# Mutational analysis of a minibinder against an Oscillospiraceae ABM domain-containing protein

The target was an ABM domain-containing protein from Oscillospiraceae.

Target sequence: MLLLSVKYTARPGGGEKFVREITDSGILDAVRAEDGCISYDYYFSAESPDTVLLIEKWASPEQQEAHIQSAHMAELMNIKEKYILNTAVEKVVL

Starting minibinder: SLEDMRKKAKAEVPEKLKDKVELEVERDKSDGLIHITIYLTSDDVSAQDKYYLMMKLALAGFVVRMEYRKKKR

Predicted starting complex, target first:
Amino acid sequence: MLLLSVKYTARPGGGEKFVREITDSGILDAVRAEDGCISYDYYFSAESPDTVLLIEKWASPEQQEAHIQSAHMAELMNIKEKYILNTAVEKVVL
Amino acid sequence: SLEDMRKKAKAEVPEKLKDKVELEVERDKSDGLIHITIYLTSDDVSAQDKYYLMMKLALAGFVVRMEYRKKKR
């Protein structure tokens, strides 16, 4: 199992808009339906709502690699550029 | 060693991006982990390529962030 922690810093008011747009567009459902996607969940920081945490769980690294090359992931990245100022990524080792 | 980690990190960069990014590789004193800052030196890197590089480095075990230090054009 692969677990990734992705932390976004959004423009003021952009955190909620980012998550709403990817949800309303159907991209989030498409990602969650990908083969090997165990979970793909967004969270907002209680102290800073424009800090958004994404926790991704994949059955294998190969399936996560296929995910990042998908067409709907390219669409997600374009939406991300509208709202997100910074991204930090860490693999979580259990 | 830190030098081994620099070589490992550079090996993860796709050939098409090698002249468009710079990597700063440091051991962070507060967590003891190897941190990579990706600096974009070109404004023609796609959003997908940025994400791909960050993920490849994270999968290799690095703590990764991206900076637009050279002014995104």

All structures and binding changes below came from a predictive model's assessment of each variant, and none was measured.

(1) The first variant carried Q48L in the binder's second helix, where glutamine had hydrogen-bonded to the backbone of target I68. Predicted binding was essentially unchanged, and the starting design remained the parent. Leucine only grazed target I68, A74 and M77, so the hydrogen bond appeared dispensable.

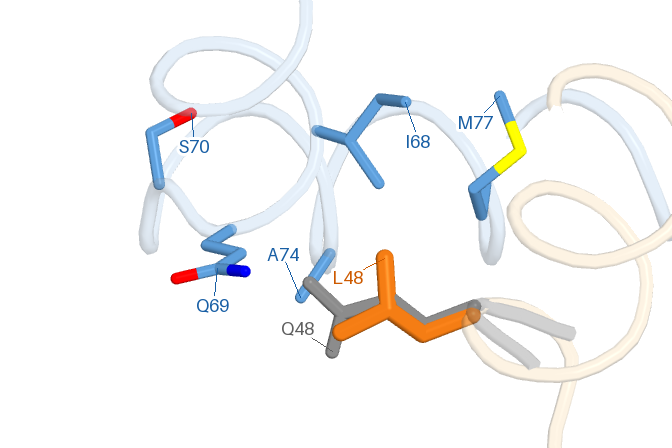
Q48L near target I68, A74 and M77, with the old side chain in gray, the new one in orange and target residues in blue. The close-ups each come from a single predicted structure, whose polar contacts are dashed; the text goes by what most predictions agree on, which may be fewer bonds.

(2) R65T, in the binder's third strand, replaced an arginine that lay just within reach of target T87 and A88. The prediction hardly moved, and the mutation was set aside. Threonine brushed the same residues and N86, suggesting that neither side chain contributed much.

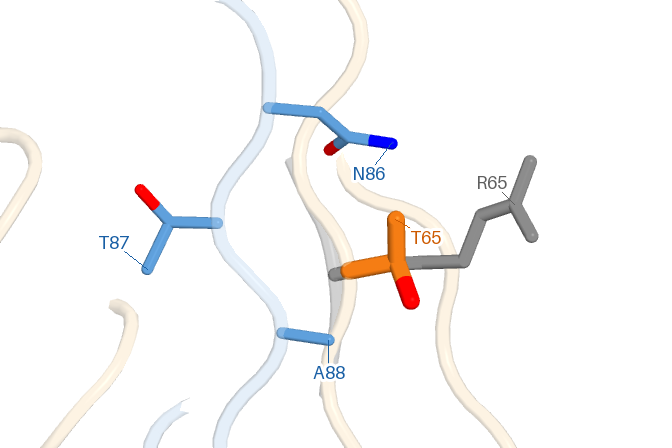
R65T beside target N86, T87 and A88.

(3) Q48L was next combined with Y52H and V63F. Binder Q48 had bonded to the backbone of target I68, Y52 had packed against that residue, and V63, in the third strand, had rested on target E90. The result was a predicted gain, and this variant became the parent. L48 now met target A74, and F63 covered both A88 and E90. H52 kept the packing on I68 and took over the hydrogen bond to its backbone, a plausible benefit, although this variant alone could not apportion the credit.

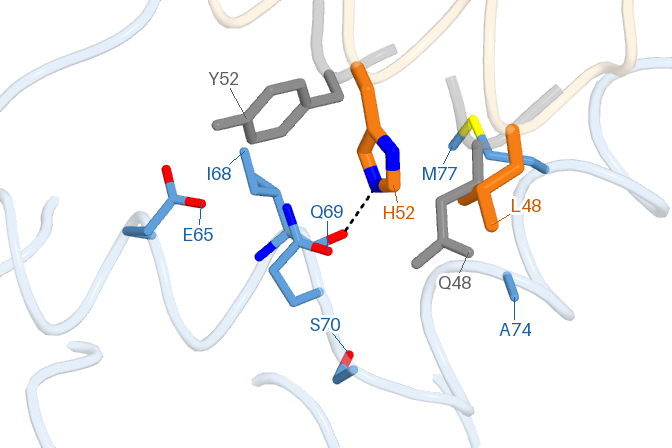
Q48L and Y52H near target I68, Q69 and A74.

(4) A47G, M54E and F63Q altered three nonpolar contacts: binder A47 with target M77 and E81, M54 with T87, and F63 with A88 and E90. A predicted loss followed, and the parent was kept. E54 formed a salt bridge with target K80, but G47 and Q63 made only glancing contacts. The binder shifted, gaining some interactions while its M55 left target I68 and its L59 left L2 and K91. The new ion pair apparently could not offset the combined disruption.

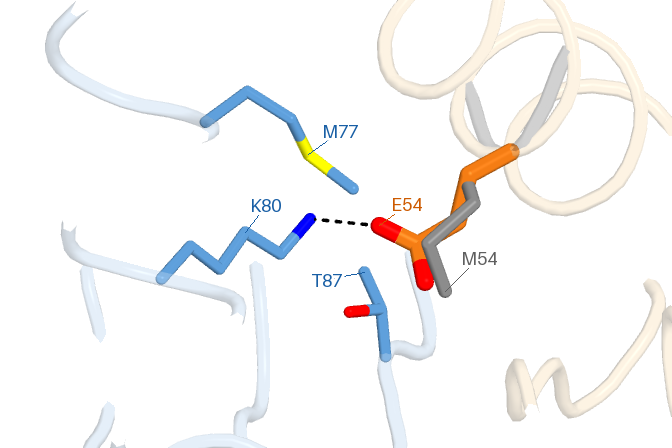
M54E near target M77, K80 and T87, with the old binder laid onto the new pose.

(5) L33Y, A47H and F63K were introduced together. Binder L33, in the second strand, had scarcely reached target E90, while A47 lay against M77 and E81, and F63 against A88 and E90. The variant showed a predicted loss and was dropped. Y33 stayed peripheral, H47 traded target M77 for N78, and K63 touched E90 without forming a salt bridge. Reduced nonpolar packing at binder position 47 or 63 may have been responsible.

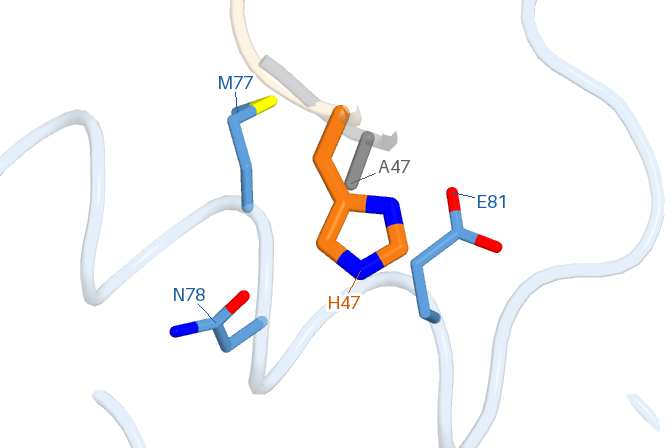
A47H beside target M77, N78 and E81.

(6) F63N alone replaced the binder ring that spanned target A88 and E90. This gave a predicted loss, so phenylalanine stayed. Asparagine reached only E90, and its small polar amide was probably a poor cover for this face of the target strand.

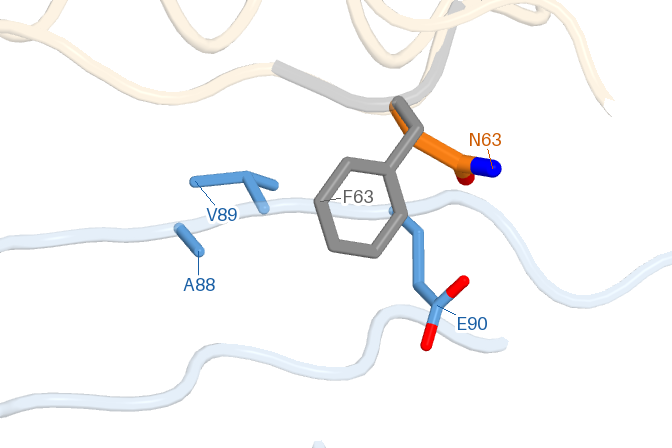
F63N beside target A88, V89 and E90.

(7) L59V shortened a residue in the binder's second helix that had packed against target L2 and Q64 and made a backbone hydrogen bond to K91. It produced a predicted gain and was carried forward. Valine retained the hydrogen bond but gave up both packing contacts. The contacts did not explain the improvement, though leucine may have been somewhat crowded.

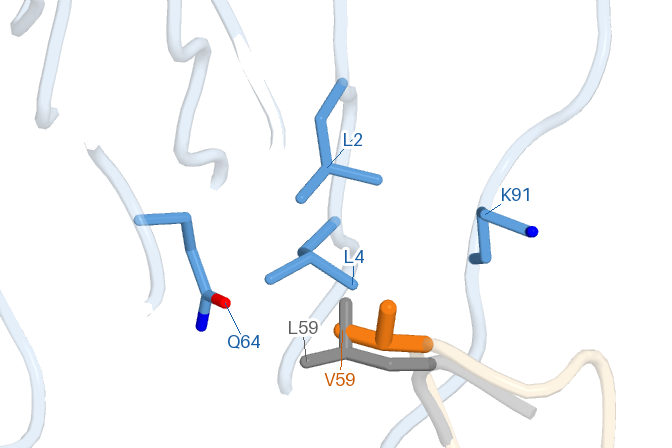
L59V near target L2, L4, Q64 and K91.

(8) H52M removed the binder histidine that both packed against target I68 and bonded to its backbone. The predicted loss was large, and the parent stood. Methionine preserved the packing but not the hydrogen bond. Binder L48 also lost target A74, K50 its salt bridge to E81, and Y51 its hydrogen bond to H67. Histidine therefore seemed to hold the whole helix in position.

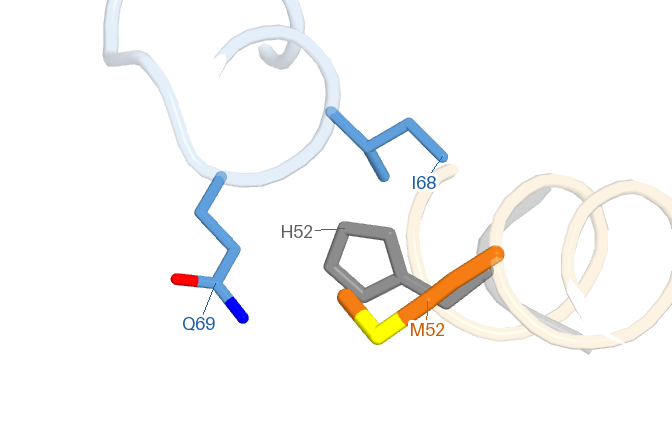
H52M beside target I68 and Q69.

(9) A47P changed the binder alanine resting on target M77 and E81. A predicted gain made this variant the new parent. Proline touched the same two residues, so no new partner accounted for the result. Its ring may have fitted them more closely or stiffened the start of the binder helix.

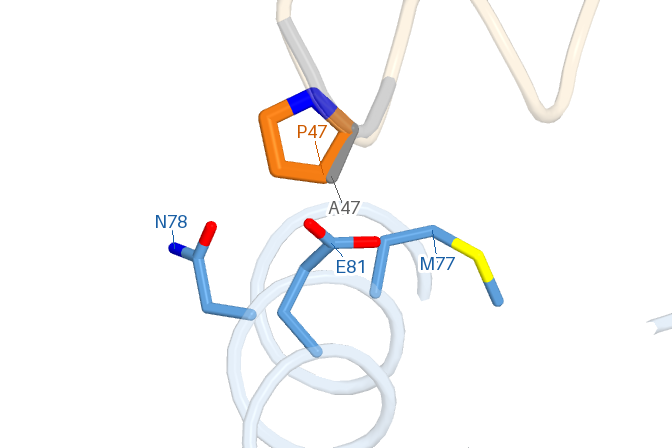
A47P beside target M77, N78 and E81.

(10) A58Y placed an aromatic ring in the binder's second helix, where alanine had sat against target V89 and E90. A large predicted loss resulted, and alanine was retained. The model could no longer place the binder reliably, most likely because tyrosine did not fit so close to the target strand.

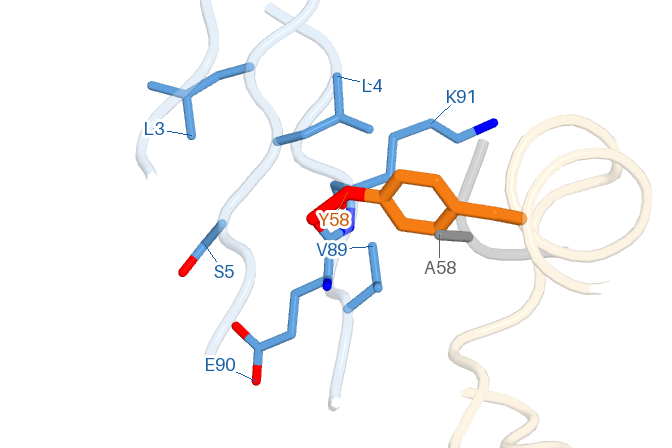
A58Y near target L4, V89, E90 and K91.

(11) Y51E replaced a binder tyrosine that had hydrogen-bonded to target H67 and packed among I68, M73 and M77. The outcome was a predicted loss, leaving the parent in place. Glutamate paired with target K80 but kept only M77 of the original partners. Other contacts rearranged, and binder K56 lost its salt bridge to target E65. A charged group was probably a poor substitute for a ring in this hydrophobic patch.

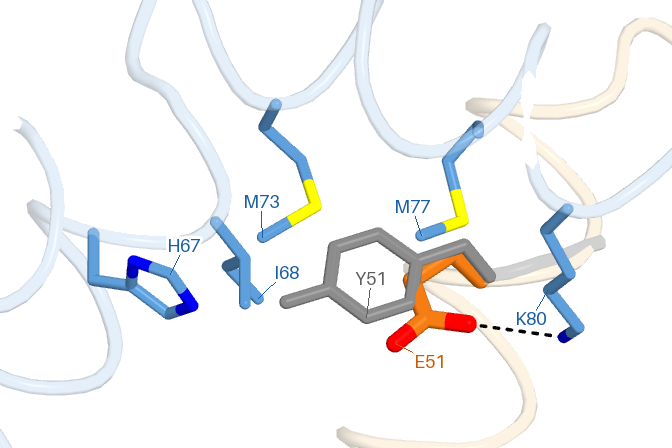
Y51E among target H67, I68, M73, M77 and K80.

(12) H52Y restored the binder's original tyrosine in place of the histidine that packed on and bonded to target I68. The reversion brought a predicted loss and was not adopted. Tyrosine packed against target I68 and Q69 and hydrogen-bonded to E65, but missed the I68 backbone. Like methionine, it implied that this particular bond mattered, supporting a role for Y52H in the third variant's gain.

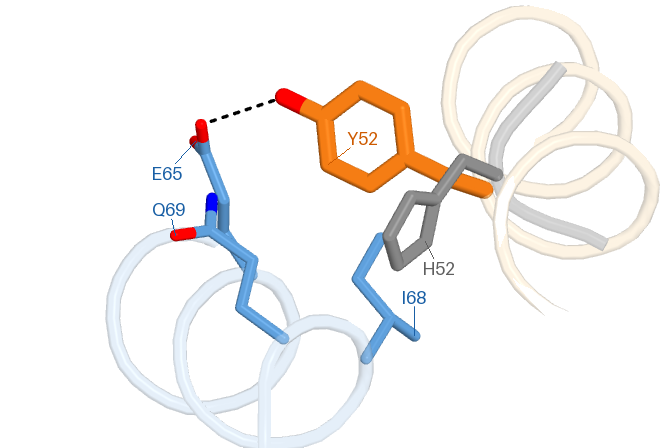
H52Y beside target E65, I68 and Q69.

(13) F63V returned the binder residue covering target A88 and E90 to its starting identity. Neither gain nor loss was evident in the prediction, and the parent kept phenylalanine. Valine touched only E90, as asparagine had in an earlier parent. Nonpolar character or strand preference thus seemed more important here than reaching A88.

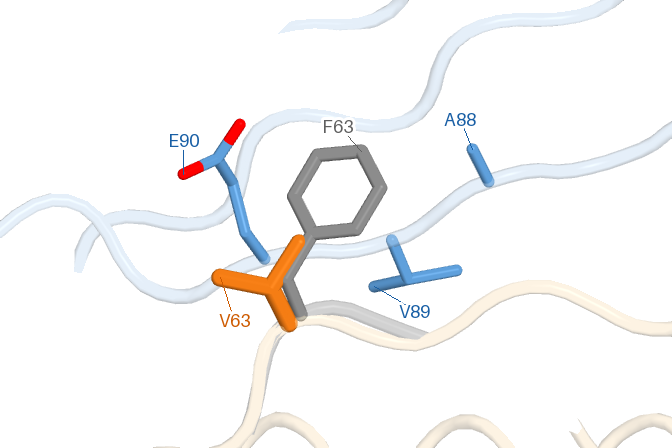
F63V beside target A88, V89 and E90.

(14) K50R, Y51F and M54I made three conservative changes in the binder's second helix. K50 had paired with target E81, Y51 had bonded to H67 amid I68, M73 and M77, and M54 had touched T87. Together they caused a predicted loss and were discarded. R50 kept the salt bridge, F51 kept the packing, and I54 added target V89, while binder M66 gained a backbone bond to T87. The missing hydrogen bond to H67 was a possible cause, but it was not tested in isolation.

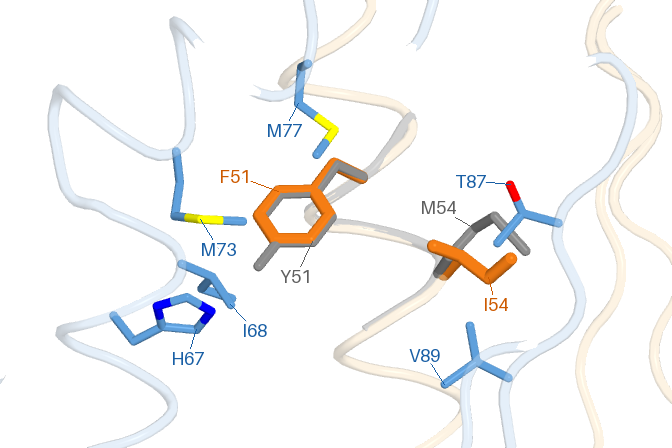
Y51F and M54I near target H67, I68, M73, M77, T87 and V89.

(15) P47W, Y51I and A58N changed the binder proline on target M77 and E81, the tyrosine among H67, I68, M73 and M77, and the alanine against V89 and E90. The combination incurred a large predicted loss and went no further. No dependable binding arrangement emerged. Crowding at binder position 47 or 58, or removal of the tyrosine ring, could each have contributed.

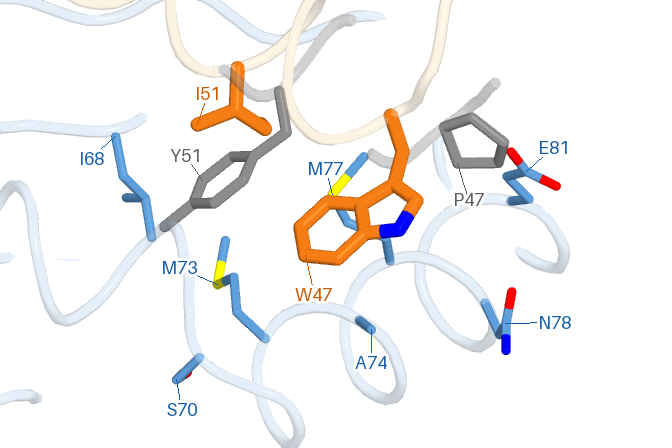
Y51I and P47W near target I68, M73, M77 and E81.

(16) H52M was joined by M54H and G61K. Binder H52 had bonded to and packed against target I68, M54 had rested on T87, and the loop residue G61 had lightly touched K91. Here the predicted loss was large, and the parent was retained. The binder's placement was too uncertain to assign contacts. H52M had been damaging by itself, so the effects of the other two mutations remained unknown.

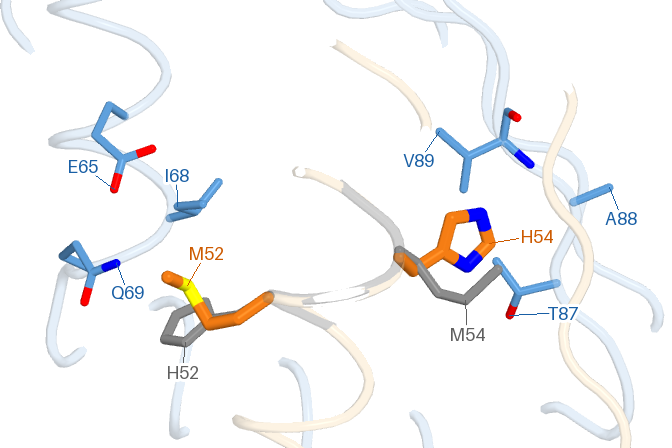
M54H and H52M near target I68, T87 and V89, with the variant laid onto the earlier design's pose.

The best design was the ninth variant, carrying A47P, Q48L, Y52H, L59V and V63F. It showed a large predicted gain over the starting design and a confidently modelled interface.

Final minibinder: SLEDMRKKAKAEVPEKLKDKVELEVERDKSDGLIHITIYLTSDDVSPLDKYHLMMKLAVAGFFVRMEYRKKKR

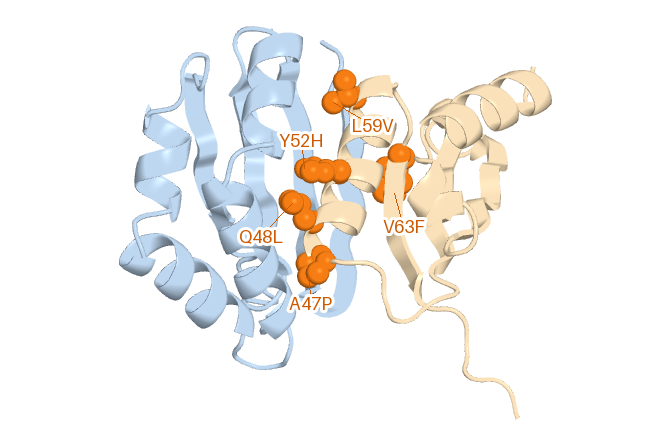
The final complex, with the target in pale blue, the binder in pale orange and side chains differing from the start as orange spheres.

Overall, the predictions favored a binder helix laid across the target's hydrophobic I68, M73, M77 and V89, beside a strand joined to the target by a backbone hydrogen bond between binder V64 and target V89. The clearest preferences were for histidine at binder position 52, bonding to the target I68 backbone, and tyrosine at 51, filling the hydrophobic patch and reaching H67. Compact side chains suited the nearby binder positions: proline at 47, alanine at 58 and valine at 59. Position 63 accepted either phenylalanine or valine, whereas the single changes at 48 and 65 mattered little. Binder M54 and M55 supplied further packing, and K50 and K56 paired with target E81 and E65, although none of these four was tested alone. The predictions argued against bulk at binder position 58, polar residues at 63, replacing H52 with methionine or tyrosine, and exchanging nonpolar packing for a salt bridge to target K80.